Target: toxin-antitoxin system toxin component, RelE family, from Bacillota.

Target sequence: MKYQVIRTDTADALIREIVLYIAENFGNSVALKKLEELEKAILSLGDNPYIGTTPKYNILKRQGYLVLILEKDIVFYKINEEKKIVTIYAVVDYRQDYLSIIQGL

Starting minibinder: LEQLFKSLNLSPAQKARVDRYYEIFLEKAAPVLVEEAAKAGLDGASVTFTEAEYLLSKLYLADKVKTGAILSDADIERIARKFVRHIIAEQ

The predicted pose of the binder on its target:
């Protein structure tokens, strides 16, 4: 029933960039709350990975990505149903030009 | 937080520089905290970084080292004051 959730090195780097940006500009406490929120949302995909939707860009949809849309972020992931694994490939701020980021994966 | 540190893939030399910068950060943060708390009308002994906040500050320094930054003591004090000011503002 429960899926294992793993994150790529790229996903971790993107999460780190988000968290450190917030730490510098808004403070460590705000940044830590954000990290907790992201980790909680990501881990929830282990309980039900089908709560996401398809990305708006067809090229990303054709590559098999699903997205979990959060208030200010988009989590890009794929499901391996046979192995019960959810792999997080990226986390981006929705205001970024994230198409180029995701295509570079 | 450990996973984010691992994602930097720091060399041993980079880790040593992070450790050195973090030592300086800790030395600067204590008096800066007292100074900034007093300006805000707070008791400096009652305002501290949590352990997680210290570690996040260390991650920030590690990221600077990864990008090739060379930080002076004055640079590290400026960084410490910025994070201290955020903590004071949250009181």
């Amino acid at each position: 029933m429960k899926y294992q959730v793993i994150r790529t090195d790229t996903a971790d780097a993107l999460i780190r960039e988000i968290v450190l940006y917030i730490a510098e500009n808004f403070g460590n406490s705000v940044a830590l709350k954000k990290l907790e929120e992201l980790e909680k949302a990501i881990l929830s995909l282990g309980d039900n990975p089908y709560i996401g939707t398809t990305p708006k860009y067809n090229i990303l949809k054709r590559q098999g990505y699903l997205v979990l849309i959060l208030e200010k972020d988009i989590v890009f992931y794929k499901i391996n149903e046979e192995k019960k694994i959810v792999t997080i490939y990226a986390v981006v701020d929705y205001r970024q030009d994230y198409l180029s980021i995701i295509q570079g994966l | 937080l450990e996973q984010l540190f691992k994602s930097l893939n720091l060399s041993p030399a980079q880790k040593a520089r992070v450790d050195r910068y973090y030592e300086i950060f800790l030395e600067k943060a204590a008096p800066v905290l007292v100074e900034e708390a007093a300006k805000a009308g707070l008791d400096g002994a009652s305002v501290t970084f949590t352990e997680a906040e210290y570690l996040l500050s260390k991650l920030y320094l590690a990221d600077k080292v990864k990008t090739g930054a060379i930080l002076s003591d004055a640079d590290i004090e400026r960084i410490a004051r910025k994070f201290v000011r955020h903590i004071i503002a949250e009181q």

All structures and binding outcomes described here were computed, not measured.

## Mutant 1: L56Q

L56, in binder helix 3, lay against target A23, N28 and L32. L56Q underperformed the starting design in silico, which remained the incumbent. Glutamine kept target N28 and L32 but lost A23, and its polar amide probably suited this largely nonpolar patch poorly.

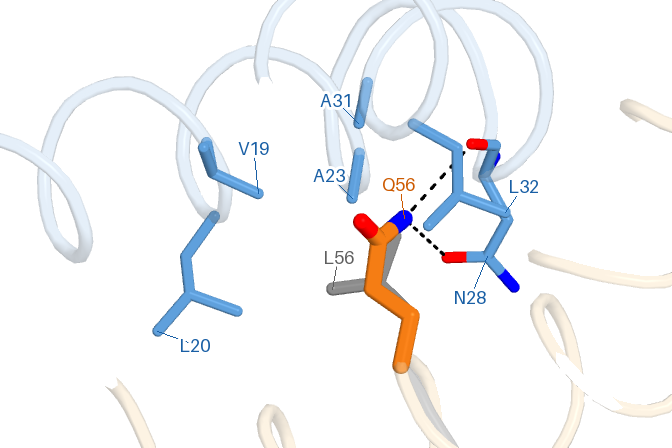
L56Q, with the old side chain in gray, the new one in orange and target residues, including A23, N28 and L32, in blue. The close-ups each come from a single predicted structure, whose polar contacts are dashed; the text counts only contacts that most of the models share.

## Mutant 2: T67K

Binder T67, further along helix 3, had no consistent contact with the target. T67K was predicted to bind more tightly and became the incumbent. The lysine also lacked a stable partner in this model, although binder L4 gained a backbone hydrogen bond to target R16. The local contacts did not explain the improvement.

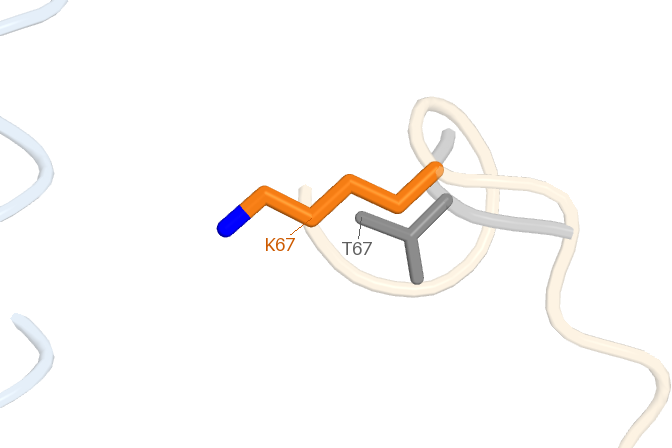
T67K, with no target residue near enough to be drawn.

## Mutant 3: S57H

S57 in binder helix 3 was hydrogen-bonded to target N28. S57H performed about as well as the incumbent in silico and was not retained. Histidine preserved the bond, suggesting that either polar side chain could serve.

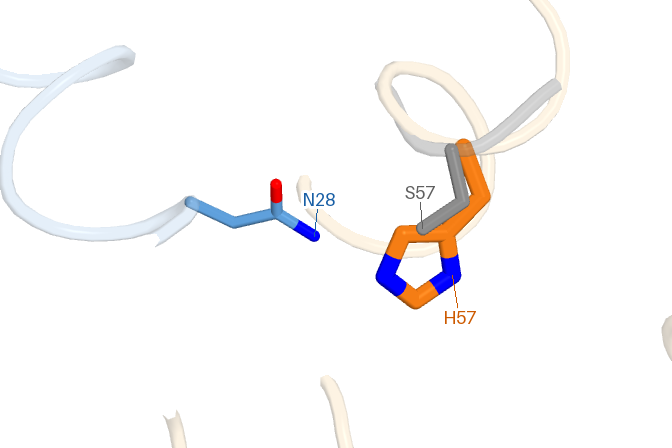
S57H beside target N28.

## Mutant 4: I87K

Binder I87, in helix 4, did not reliably touch the target. I87K outperformed the incumbent in silico and was carried forward with T67K. The lysine likewise made no lasting contact, while binder E53 newly reached target L32. Any benefit was presumably indirect.

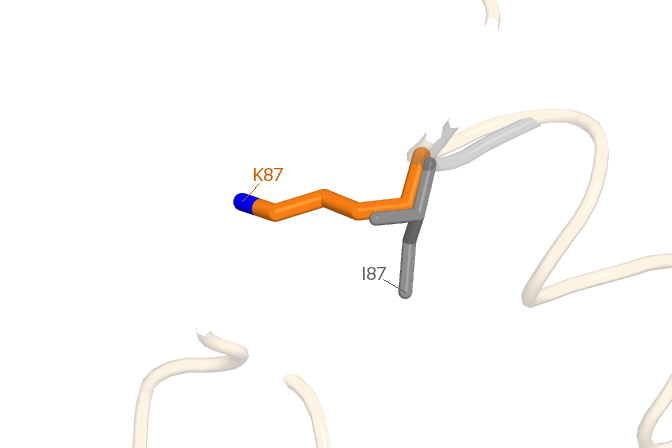
I87K, with no target residue within drawing distance.

## Mutant 5: H86N

H86 in binder helix 4 hydrogen-bonded to the backbone of target E24 and rested against N25, F26 and G27. H86N was predicted to bind more weakly and was dropped. Asparagine bonded to the backbone of target A23 instead and otherwise touched only G27, while binder K82 lost its salt bridge to target E24. The small amide probably could not cover the end of this target helix as the ring had.

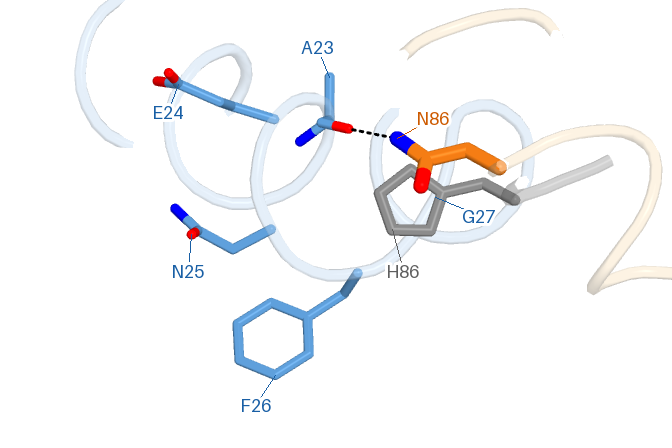
H86N alongside target residues A23 through G27.

## Mutant 6: A52L

Binder A52, in helix 3, touched target L32. A52L left predicted binding essentially unchanged, and the incumbent stood. Leucine met only that same residue, so its added bulk apparently offered little.

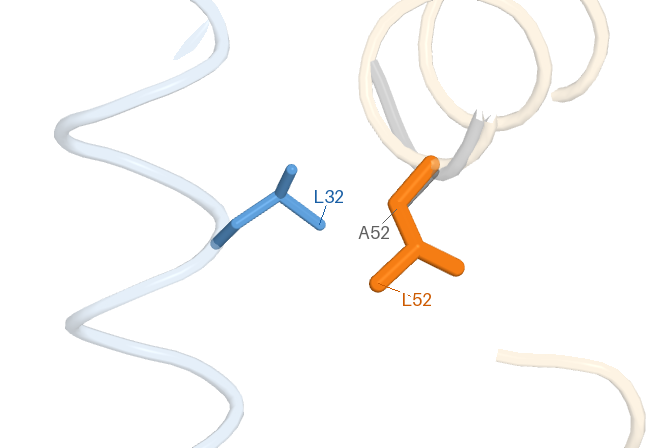
A52L next to target L32.

## Mutant 7: E53Q

E53 in binder helix 3 contacted target N28 and L32 and hydrogen-bonded to N28 through its backbone. In silico, E53Q was roughly level with the incumbent and was not adopted. Glutamine kept these interactions and added a hydrogen bond to target S29, suggesting that neither the negative charge nor the extra bond mattered much.

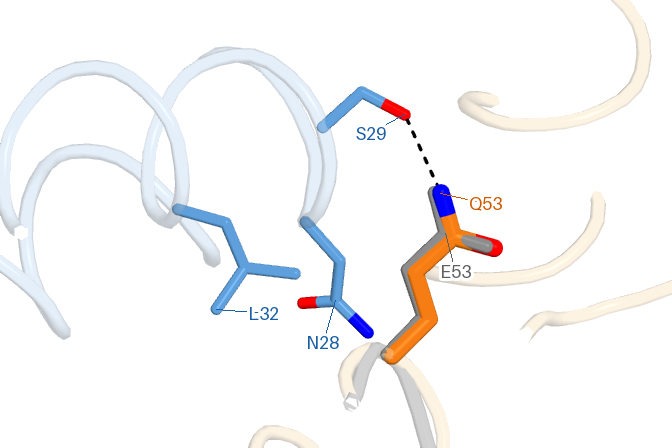
E53Q with target N28, S29 and L32.

## Mutant 8: L59F

Binder L59, in helix 3, sat against target R16 and L20. L59F underperformed in silico, so leucine stayed. Phenylalanine touched the same residues, but binder L4 lost its contact with target D12 and its backbone bond to target R16, and binder L56 parted from target V19. The larger ring may have disturbed the surrounding fit.

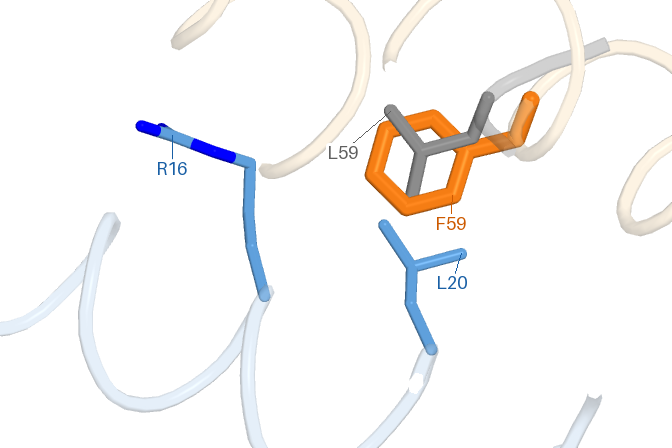
L59F beside target R16 and L20.

## Mutant 9: E53P

E53P replaced the binder glutamate adjoining target N28 and L32. Predicted binding weakened, and the substitution was set aside. The backbone bond and contact with target N28 survived, but binder positions 52 and 53 both lost target L32. New contacts, from binder L56 to target A31 and binder F83 to target E24, apparently did not compensate. Since glutamine was tolerated, proline's constraint on the backbone was a likelier cause than the lost charge.

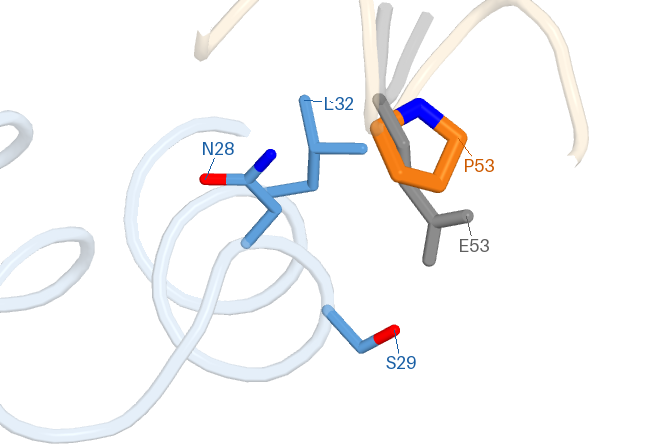
E53P near target N28, S29 and L32.

## Mutant 10: L59A

L59A shortened the binder leucine that contacted target R16 and L20. This mutant was predicted to bind more weakly than the incumbent and was discarded. Alanine only grazed target L20, and binder L4 lost target D12 and L35 along with its backbone bond to R16. Together with L59F, this suggested a site suited to a medium-sized side chain.

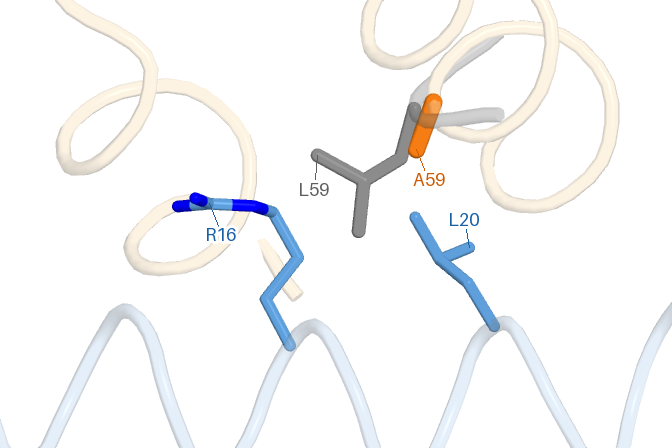
L59A with target R16 and L20.

## Mutant 11: D63N

D63 in binder helix 3 formed a salt bridge with target R16 and touched L20, but lay near the target's similarly charged E17. D63N made no appreciable difference to predicted binding and was not kept. Asparagine retained only target L20. Losing the attraction and relieving the repulsion may have roughly cancelled.

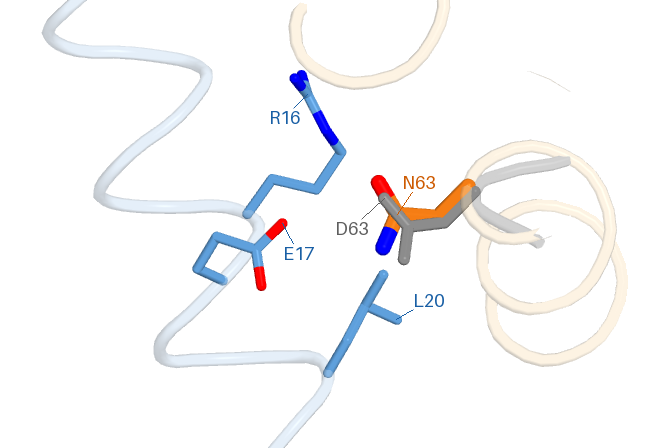
D63N among target R16, E17 and L20.

## Mutant 12: H86T

H86T removed the binder ring that engaged target E24 through G27. It underperformed the incumbent in silico, and histidine was retained. Threonine touched only target G27 and made no bond to the target backbone, while binder L4 lost its bond to target R16. As with asparagine, shorter reach was the likely problem.

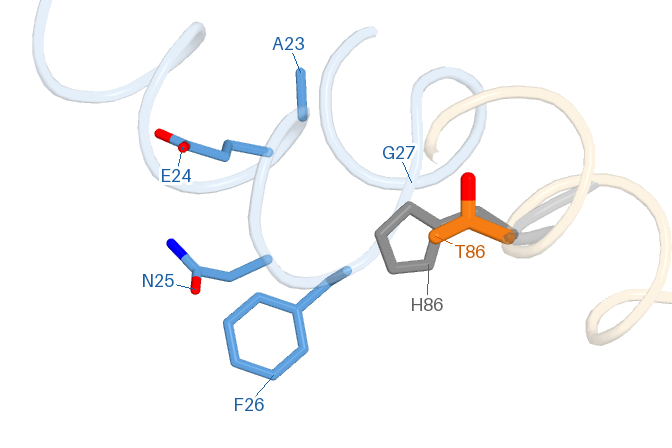
H86T beside the target segment from A23 to G27.

## Mutant 13: L56Y

In the incumbent, binder L56 nestled among target V19, A23, N28 and L32. L56Y was predicted to bind far more weakly and was rejected. Tyrosine extended to target A31 and L35 but, like glutamine, lost A23, and binder E53 separated from target L32. Despite its wider reach, the bulky, polar-tipped ring probably fitted this hydrophobic patch badly.

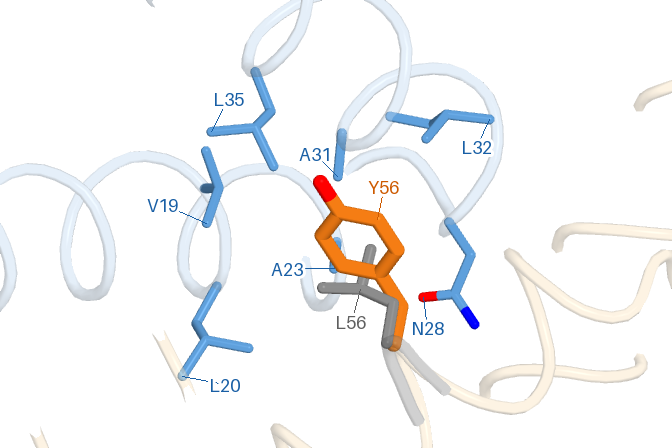
L56Y amid target residues including V19, A23, A31, L32 and L35.

## Mutant 14: L8Q

L8 in binder helix 1 leaned on target R16. Predicted binding of L8Q was comparable to that of the incumbent, which stayed. Glutamine maintained the contact, and hydrogen bonds appeared from binder Q3 and S7 to target D12 and from binder N9 to target D9. Loss of the salt bridge between binder D63 and target R16 may have offset them.

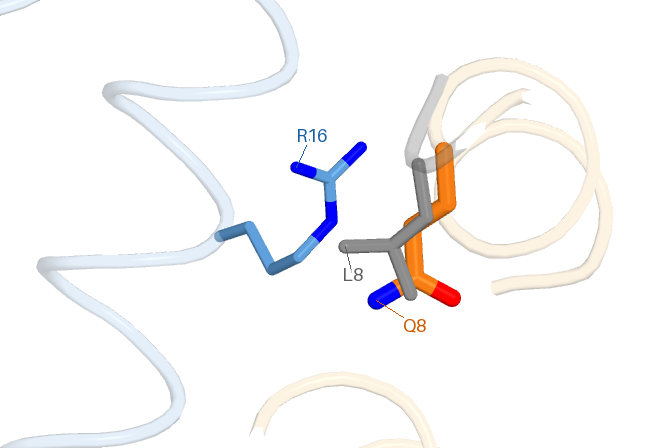
L8Q next to target R16.

## Mutant 15: L59W

L59W placed tryptophan where the binder leucine had met target R16 and L20. The mutant underperformed by a wide margin in silico and was not carried forward. Tryptophan merely brushed target L20, binder D63 lost its salt bridge to target R16, and binder Q3 no longer packed against target R7. The indole was probably too large, causing a more severe mismatch than phenylalanine.

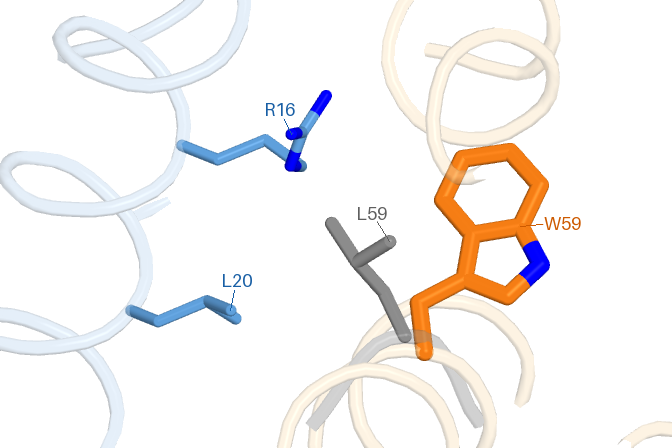
L59W near target R16 and L20.

## Mutant 16: E90Y

E90, near the end of binder helix 4, was hydrogen-bonded to target S29. Weaker binding was predicted for E90Y, leaving the incumbent in place. Tyrosine lay against target S29 and V30 and bonded to K33, and binder E53 gained a bond to target S29. However, binder L56 lost target A23 and binder L4 its backbone bond to target R16, so gains at the edge may have come at the expense of the central fit.

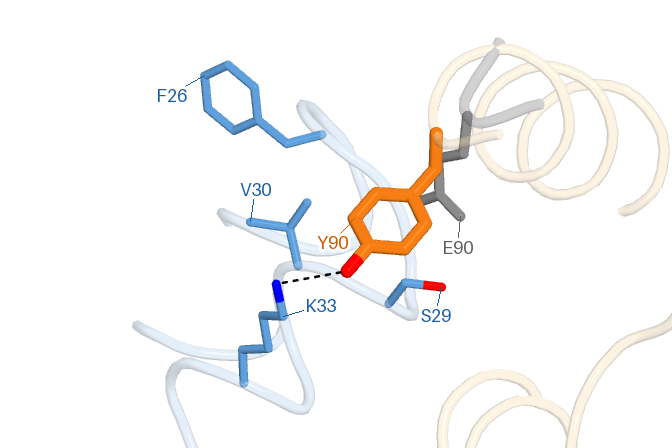
E90Y with target F26, S29, V30 and K33.

## Final design and target preferences

The best design overall was T67K/I87K, which was predicted to bind far more tightly than the start. In its confidently modelled interface, binder K67 formed a salt bridge with target E17 that had not been evident when T67K was introduced, while K87 still had no stable partner.

Final sequence: LEQLFKSLNLSPAQKARVDRYYEIFLEKAAPVLVEEAAKAGLDGASVTFTEAEYLLSKLYLADKVKKGAILSDADIERIARKFVRHKIAEQ

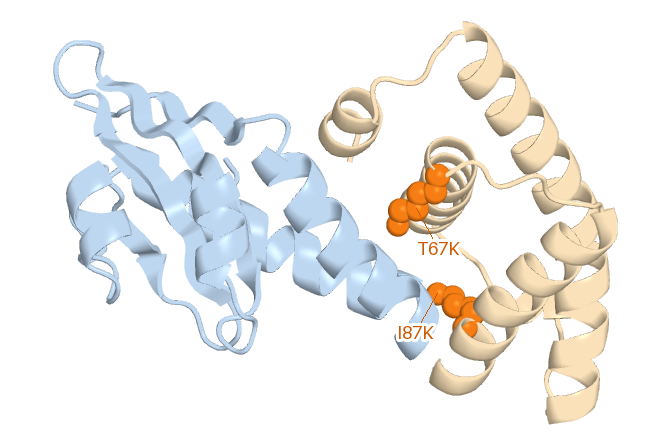
The final complex, with the target in pale blue, the binder in pale orange and the T67K/I87K side chains as orange spheres.

The predictions favored medium-sized aliphatic side chains at the center of binder helix 3: L56 against target V19, A23, N28 and L32, and L59 against target R16 and L20. In helix 4, they favored histidine at 86 to span target E24 through G27, and glutamate over tyrosine at 90. Lysine was preferred at 67 and 87.

Binder L4, Y60 and F83 supplied further packing, and binder Q3, S7 and K82 made polar contacts with target R7, R16 and E24, respectively, although none was varied. A52L, E53Q, S57H, D63N and L8Q were tolerated without benefit. The predictions argued against glutamine or tyrosine at 56, alanine or aromatic rings at 59, proline at 53 and small polar residues at 86, with the heaviest penalties falling on tyrosine at 56 and tryptophan at 59.